# Designing a minibinder against RlpA

The target is the endolytic peptidoglycan transglycosylase RlpA from Acetobacteraceae.

Target sequence: MGATGPEWVRPAGSPQTGKASYYGPQFTGRRMANGRRFNPHAAVVAHRTLPLGTTVLVRNLGNGRATTATVEDRGPFIHGRILDLSPRLAAHLGMVRQGVAPVEVMPVELAEAPEPAGAGGLTPSEGAAPR

Starting binder: MNKKEVDILQMRLFLEVLEKAPVGTTVREIEKEFKEKVKKHGGKKLSPTGEVLMDQLPRAVGDPNKKISEKELEYLKKDLKEFAEEKIKELESQ

Modelled complex:
């Protein structure tokens, strides 16, 4: 448990608050701004200006749930909305029914995971996984 | 033209369509105008960034047949221009 998972992220930019929504099903397989196809089951977000490839910590301010994701797309280009989530992320953050939720998004860096001292299987890719 | 040049051209065509879009237009009308302009310039299909730009409209507005409000259109024009200009600079630097 120690320094694994969320404890391996550190702030890499200022937090931003605003509203988030999530992609509708019609966008499955559509090309994103980074050139990849949208997978509703991936940890993907859209943001207007953060560099593509940026890892962000997203917190639902209504319920306190948080998760990390990668900025892979641009938008949403609508006033007051700062983030679009994949449906998987919306479900994880507990905001599917609401459709729109107040969020905080903060760029983070994934710190290099420390070598675990015999703590088996704490992270999904334990051990000698290649970089 | 190579793929980068086609992509840059189509981004510029999209911005022209968006800049000339009248108050009261719809996403569907903008999409139609963009596709027609691409065809007029020899394109058989949208380029990768052309696809991305066009999909921003229904993601922002929703219903493609709904008239876009003047404020929504102004935000779209500004933000999509910034996106496209950044991407063009990126492609030109490669």
């Amino acid at each position: 448990m120690g320094a694994t998972g969320p404890e391996w992220v550190r702030p890499a930019g200022s937090p931003q608050t605003g509203k988030a929504s999530y992609y509708g099903p019609q966008f499955t397989g559509r090309r994103m701004a980074n050139g990849r196809r949208f997978n509703p089951h991936a940890a993907v977000v859209a943001h207007r200006t953060l560099p593509l490839g940026t890892t962000v910590l997203v917190r639902n301010l209504g319920n306190g749930r948080a998760t990390t994701a990668t900025v892979e797309d641009r938008g949403p280009f609508i006033h007051g909305r700062i983030l679009d989530l994949s449906p998987r992320l919306a479900a994880h953050l507990g905001m599917v029914r609401q459709g729109v939720a107040p969020v905080e998004v903060m760029p983070v860096e994934l710190a290099e995971a420390p070598e675990p001292a015999g703590a088996g299987g704490l992270t999904p890719s334990e051990g000698a996984a290649p970089r | 033209m190579n793929k980068k040049e086609v992509d840059i051209l189509q981004m510029r065509l999209f911005l022209e369509v968006l800049e000339k879009a009248p108050v009261g237009t719809t996403v569907r009308e903008i999409e139609k105008e963009f596709k027609e302009k691409v065809k007029k310039h020899g394109g058989k299909k949208l380029s990768p960034t052309g696809e991305v730009l066009m999909d921003q409209l229904p993601r922002a507005v929703g219903d493609p047949n709904k008239k876009i409000s003047e404020k929504e259109l102004e935000y779209l024009k500004k933000d999509l221009k910034e996106f496209a200009e950044e991407k063009i600079k990126e492609l030109e630097s490669q």

All structures and binding outcomes here are computed predictions, not measurements.

## R to L at position 59, E to D at position 86

Q: Binder R59, in helix 3, rests against target Y23 and F27, forms salt bridges with D73 and D84, and hydrogen-bonds to R74's backbone. Binder E86, in helix 4, makes no lasting contact. Are leucine at 59 and aspartate at 86 favourable?

A: No, predicted binding is far worse, with no reliable pose. Losing arginine's charge is the likelier cause, though the mutations are not separated.

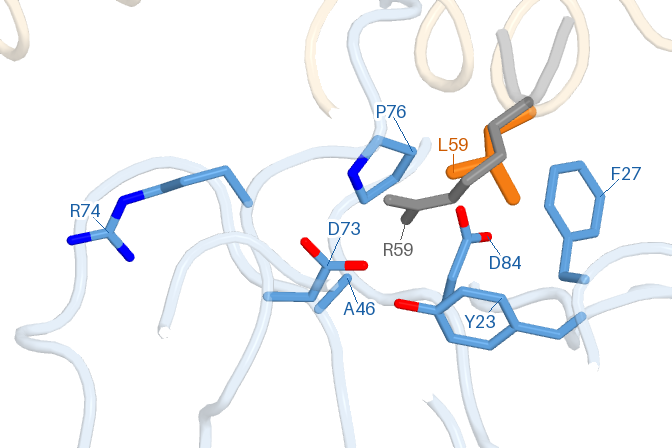
R to L at position 59 near target Y23, F27, D73 and D84, with the old side chain gray, the new orange and target residues blue. These views use one predicted model apiece and draw its polar contacts as dashes; the discussion ignores those that don't recur across predictions.

## L to F at position 80

Q: Binder L80, in helix 4, lies against target F77. Does phenylalanine leave binding better or worse?

A: Far worse, the prediction says, and the binder cannot be placed confidently. The larger ring may not fit.

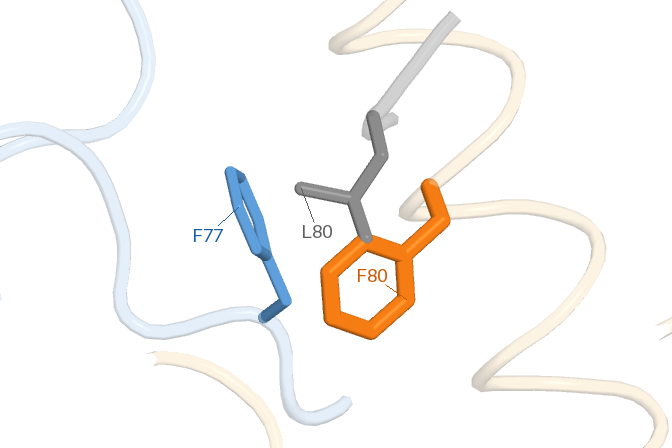
L to F at position 80, beside target F77.

## V to T at position 52, L to I at position 80

Q: Binder V52, in helix 3, touches target R31, M32 and A33, while L80 meets F77. How do threonine at 52 and isoleucine at 80 change affinity?

A: They probably lower it greatly, and no dependable pose emerges. Threonine adds polarity and isoleucine branches near the backbone; either could disturb the packing.

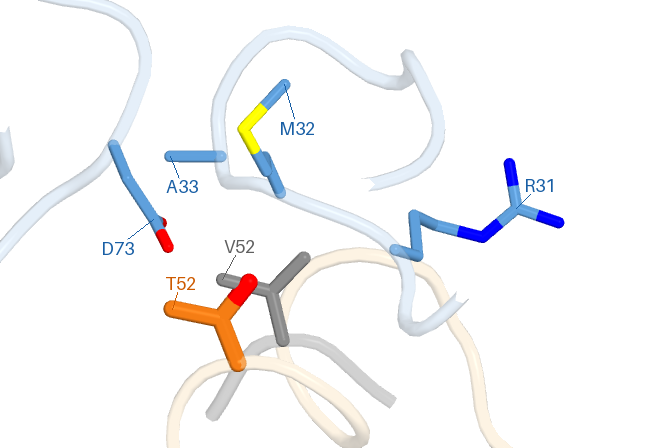
V to T at position 52, near target R31, M32 and A33.

## R to E at position 59

Q: Binder R59 pairs with target D73 and D84. What does glutamate do to affinity?

A: Predicted affinity decreases sharply, with no trustworthy pose. A negative charge facing these aspartates presumably turns attraction into repulsion.

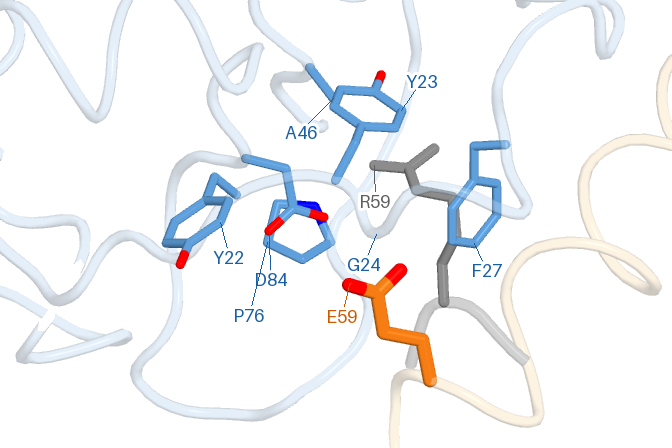
R to E at position 59, near target Y23, F27 and D84.

## F to I at position 83

Q: Binder F83, in helix 4, presses on target A33 and R74. If we substitute isoleucine, do we lose affinity?

A: Yes, modelled affinity falls steeply, and placement becomes uncertain. Isoleucine's shape may suit this spot poorly, or its early branch may unsettle the helix.

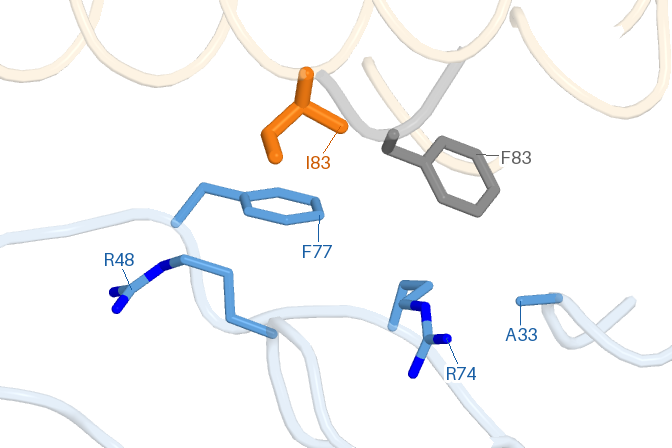
F to I at position 83, near target A33 and R74.

## P to F at position 48, L to F at position 76

Q: Binder P48, in helix 3, touches target R31, and L76, in helix 4, only grazes F77. Is phenylalanine at both favourable?

A: No, it is predicted to be unfavourable. F48 spreads over target R31, M32, A33 and G35, and F76 meets F77. But binder E51 loses its salt bridge to R31, and V52 leaves R31 and M32. The added bulk seems to displace useful contacts.

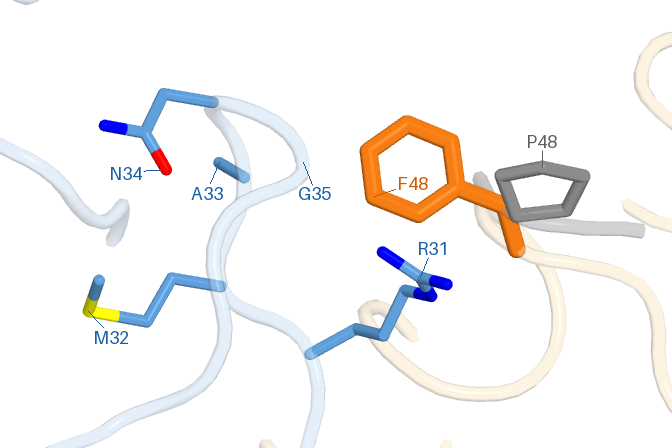
P to F at position 48, near target R31, M32, A33 and G35.

## D to N at position 55, P to L at position 58

Q: In helix 3, binder D55 forms a salt bridge with target R30, and P58 rests on F27. With asparagine at 55 and leucine at 58, is binding better or worse?

A: Far better in the prediction, making this the best design so far. N55 lies against target R30 and hydrogen-bonds to it and to R31's backbone. L58 stays on F27, and binder Q56 gains a hydrogen bond to D73 and packing against R74. Asparagine can donate hydrogen bonds, and replacing proline may steady the helix, but neither mutation can claim the credit alone.

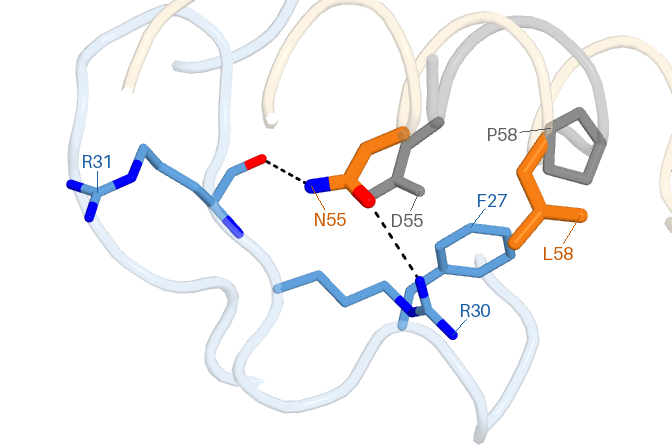
D to N at position 55 and P to L at position 58, near target F27, R30 and R31.

## A to T at position 60

Q: Binder A60, in helix 3, sits against target F77. How does threonine change affinity?

A: It probably lowers it greatly. T60 reaches target I78 as well as F77, but binder Q56 loses its new contacts with D73 and R74. Space here appears tight.

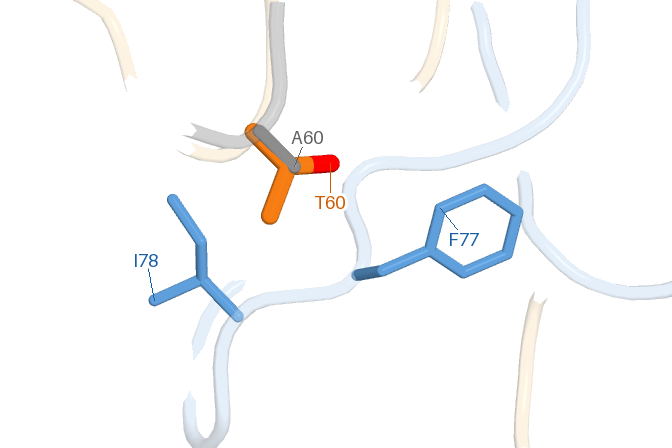
A to T at position 60, beside target F77 and I78.

## P to D at position 48, V to M at position 52

Q: Binder P48 and V52 both touch target R31, and V52 also covers M32 and A33. What is the effect of aspartate at 48 and methionine at 52?

A: Computed affinity decreases sharply. D48 forms a salt bridge with target R31, and binder E51 now leans on that residue too. However, M52 leaves R31, and binder N55 loses its hydrogen bond to R30. The new charge pair apparently cannot offset a disturbed fit.

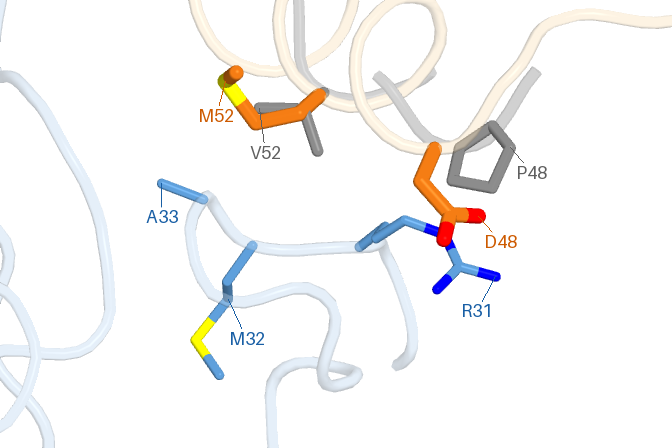
P to D at position 48 and V to M at position 52, near target R31, M32 and A33.

## P to A at position 48, D to E at position 79

Q: Binder P48 touches target R31. Binder D79, in helix 4, touches F77 and forms a salt bridge with target R48. With alanine at 48 and glutamate at 79, do we lose affinity?

A: No, predicted affinity is roughly kept, though the variant is not adopted. A48 still meets target R31, and E79 keeps F77 but loses the salt bridge. Binder Y75 gains contact with F77 and I78, perhaps compensating.

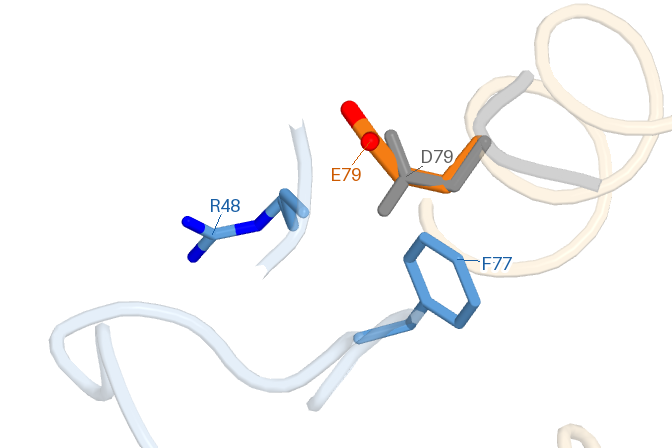
D to E at position 79, near target R48 and F77.

## Q to A at position 56

Q: Binder Q56, in helix 3, hydrogen-bonds to target D73 and touches R74 and F77. Is alanine a favourable change?

A: It is predicted to be about neutral, and Q56 stays. A56 touches only target F77, so glutamine's other contacts seem dispensable. They may therefore not explain the earlier gains and losses they accompanied.

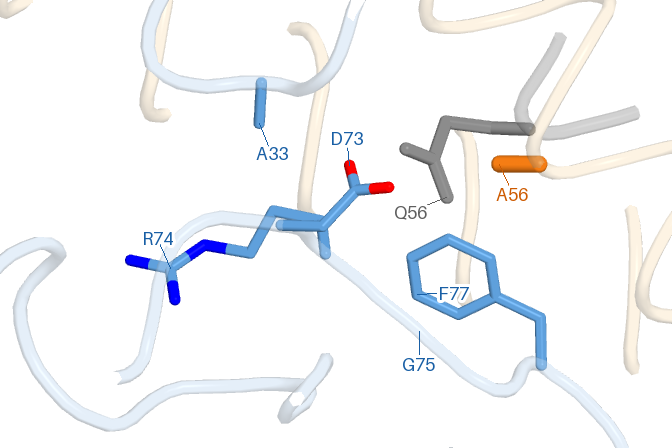
Q to A at position 56, near target D73, R74 and F77.

## R to F at position 59

Q: Binder R59 lies against target Y23 and F27 while reaching D73 and D84. Would phenylalanine bind better or worse than the best design so far?

A: Far worse, by prediction, with no credible pose. A ring might suit the aromatic neighbours, but it offers the aspartates no partner.

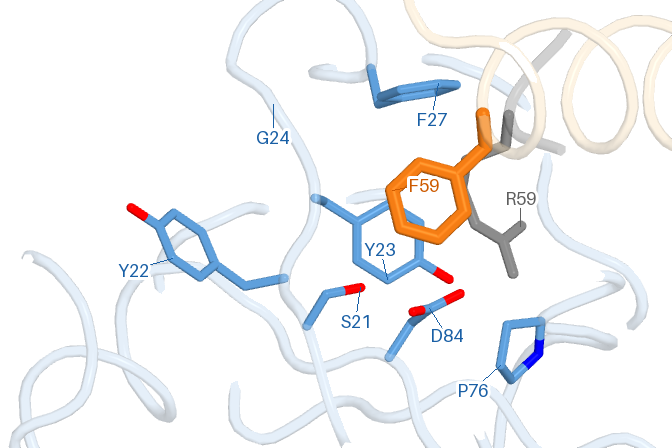
R to F at position 59, near target Y23, F27 and D84.

## E to Y at position 51, Q to R at position 56

Q: Binder E51, in helix 3, forms salt bridges with target R31 and R37, and Q56 contacts D73, R74 and F77. How do tyrosine at 51 and arginine at 56 change affinity?

A: They probably lower it greatly, leaving the pose unresolved. Tyrosine gives up the negative charge, while arginine brings bulk and positive charge near target R74. Either could be responsible.

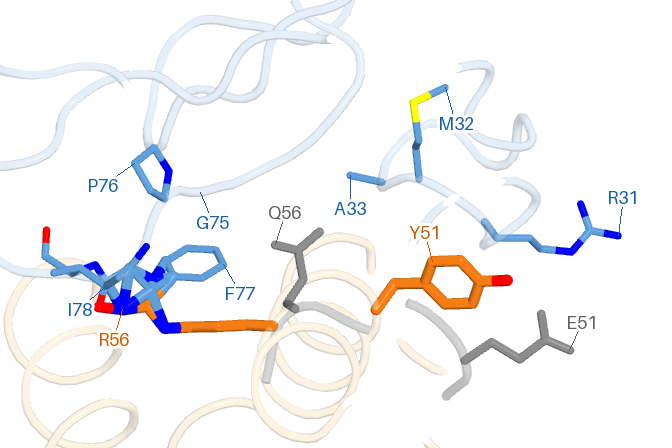
E to Y at position 51 and Q to R at position 56, near target R31, M32, A33 and F77.

## D to G at position 79

Q: Binder D79 pairs with target R48 and touches F77. What effect does glycine have?

A: Predicted affinity increases, and this becomes the best design so far. G79 scarcely reaches either residue, while binder E86 gains a salt bridge with target R74. Removing the side chain may let helix 4 settle differently.

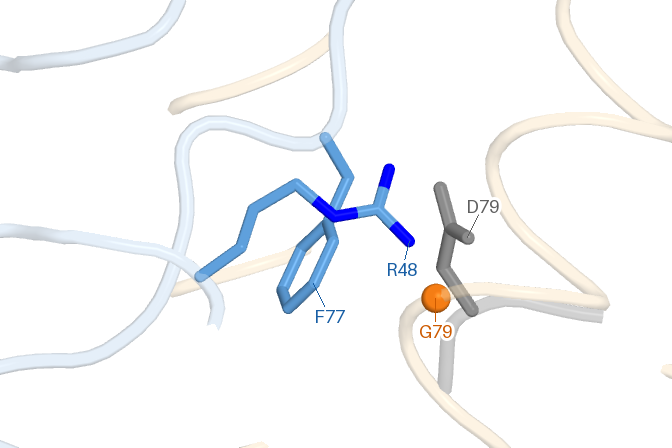
D to G at position 79, near target R48 and F77.

## F to L at position 83

Q: Binder F83 rests on target A33 and R74. If we substitute leucine, do we lose affinity?

A: No, we are predicted to gain it, and the mutation is kept. L83 lies against target R74 and F77, and binder Q56 gains a hydrogen bond to R74's backbone. Leucine branches farther out than isoleucine and suits helices better, which may explain their different outcomes, although isoleucine was tried in the starting design.

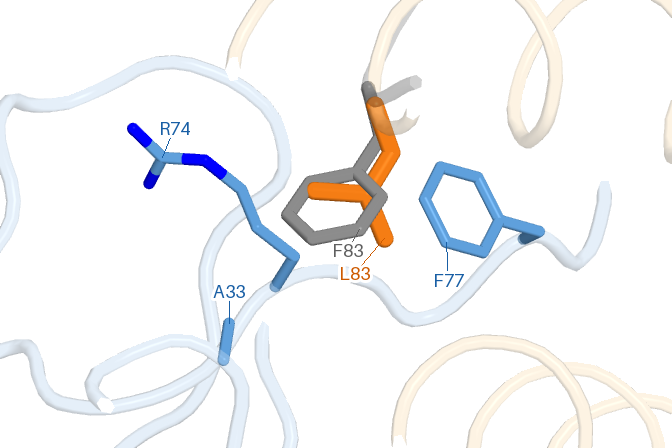
F to L at position 83, near target A33, R74 and F77.

## V to P at position 52, R to E at position 59

Q: Binder V52 covers target R31, M32 and A33, and R59 pairs with D73 and D84. Are proline at 52 and glutamate at 59 favourable?

A: No, predicted binding is far worse, with no convincing pose. Glutamate alone was already enough for that in the starting design, so any helix distortion from proline cannot be judged.

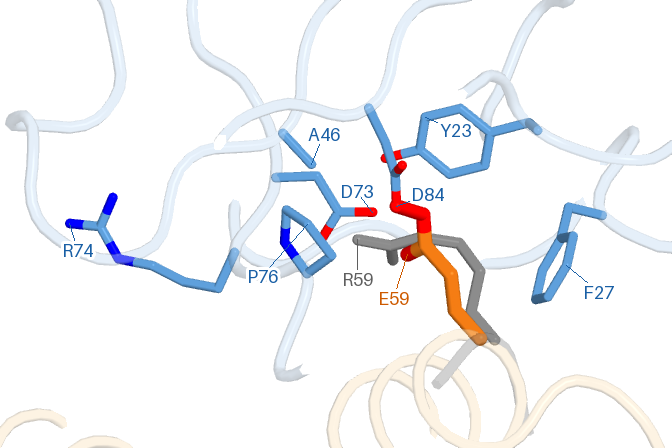
R to E at position 59, near target Y23, F27, D73 and D84.

## The overall best design

The best design carries D to N at position 55, P to L at position 58, D to G at position 79 and F to L at position 83. It has a confidently modelled interface and is predicted to bind far better than the start.

Final binder: MNKKEVDILQMRLFLEVLEKAPVGTTVREIEKEFKEKVKKHGGKKLSPTGEVLMNQLLRAVGDPNKKISEKELEYLKKGLKELAEEKIKELESQ

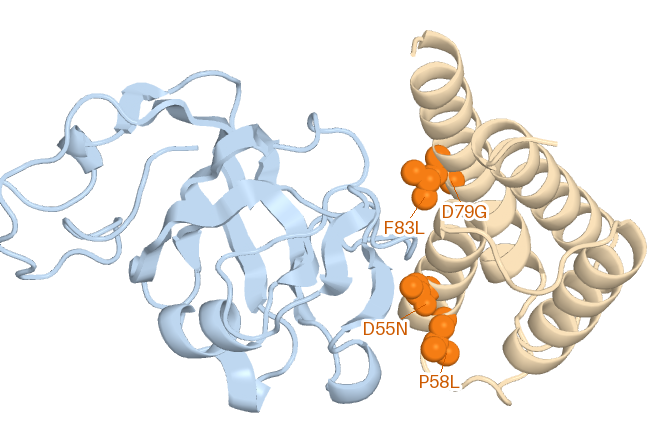
The final complex, with the target pale blue, the binder pale orange and side chains that differ from the start as orange spheres.

## What this target wants

Above all, the predictions favor arginine at binder position 59, against target Y23 and F27 and paired with D73 and D84. Every variant replacing it loses a reliable pose.

Elsewhere in helix 3, they favor N55 at target R30 and R31 together with L58 on F27. Acidic E51 and compact, nonpolar V52 seem worth keeping, though neither is changed alone. Positions 48 and 56 tolerate alanine.

Around target F77, they favor small residues at binder positions 60 and 79 and leucine at 80 and 83. Helix 4 of the final model also sets Y75 against target R48, F77, I78 and H79, pairs E82 with R48 and E86 with R74, and hydrogen-bonds K87 to A33's backbone.

The predictions argue against threonine at 60, phenylalanine at 80, isoleucine at 83, and phenylalanines at 48 and 76 together. An added contact or salt bridge appears to help only if the surrounding fit survives.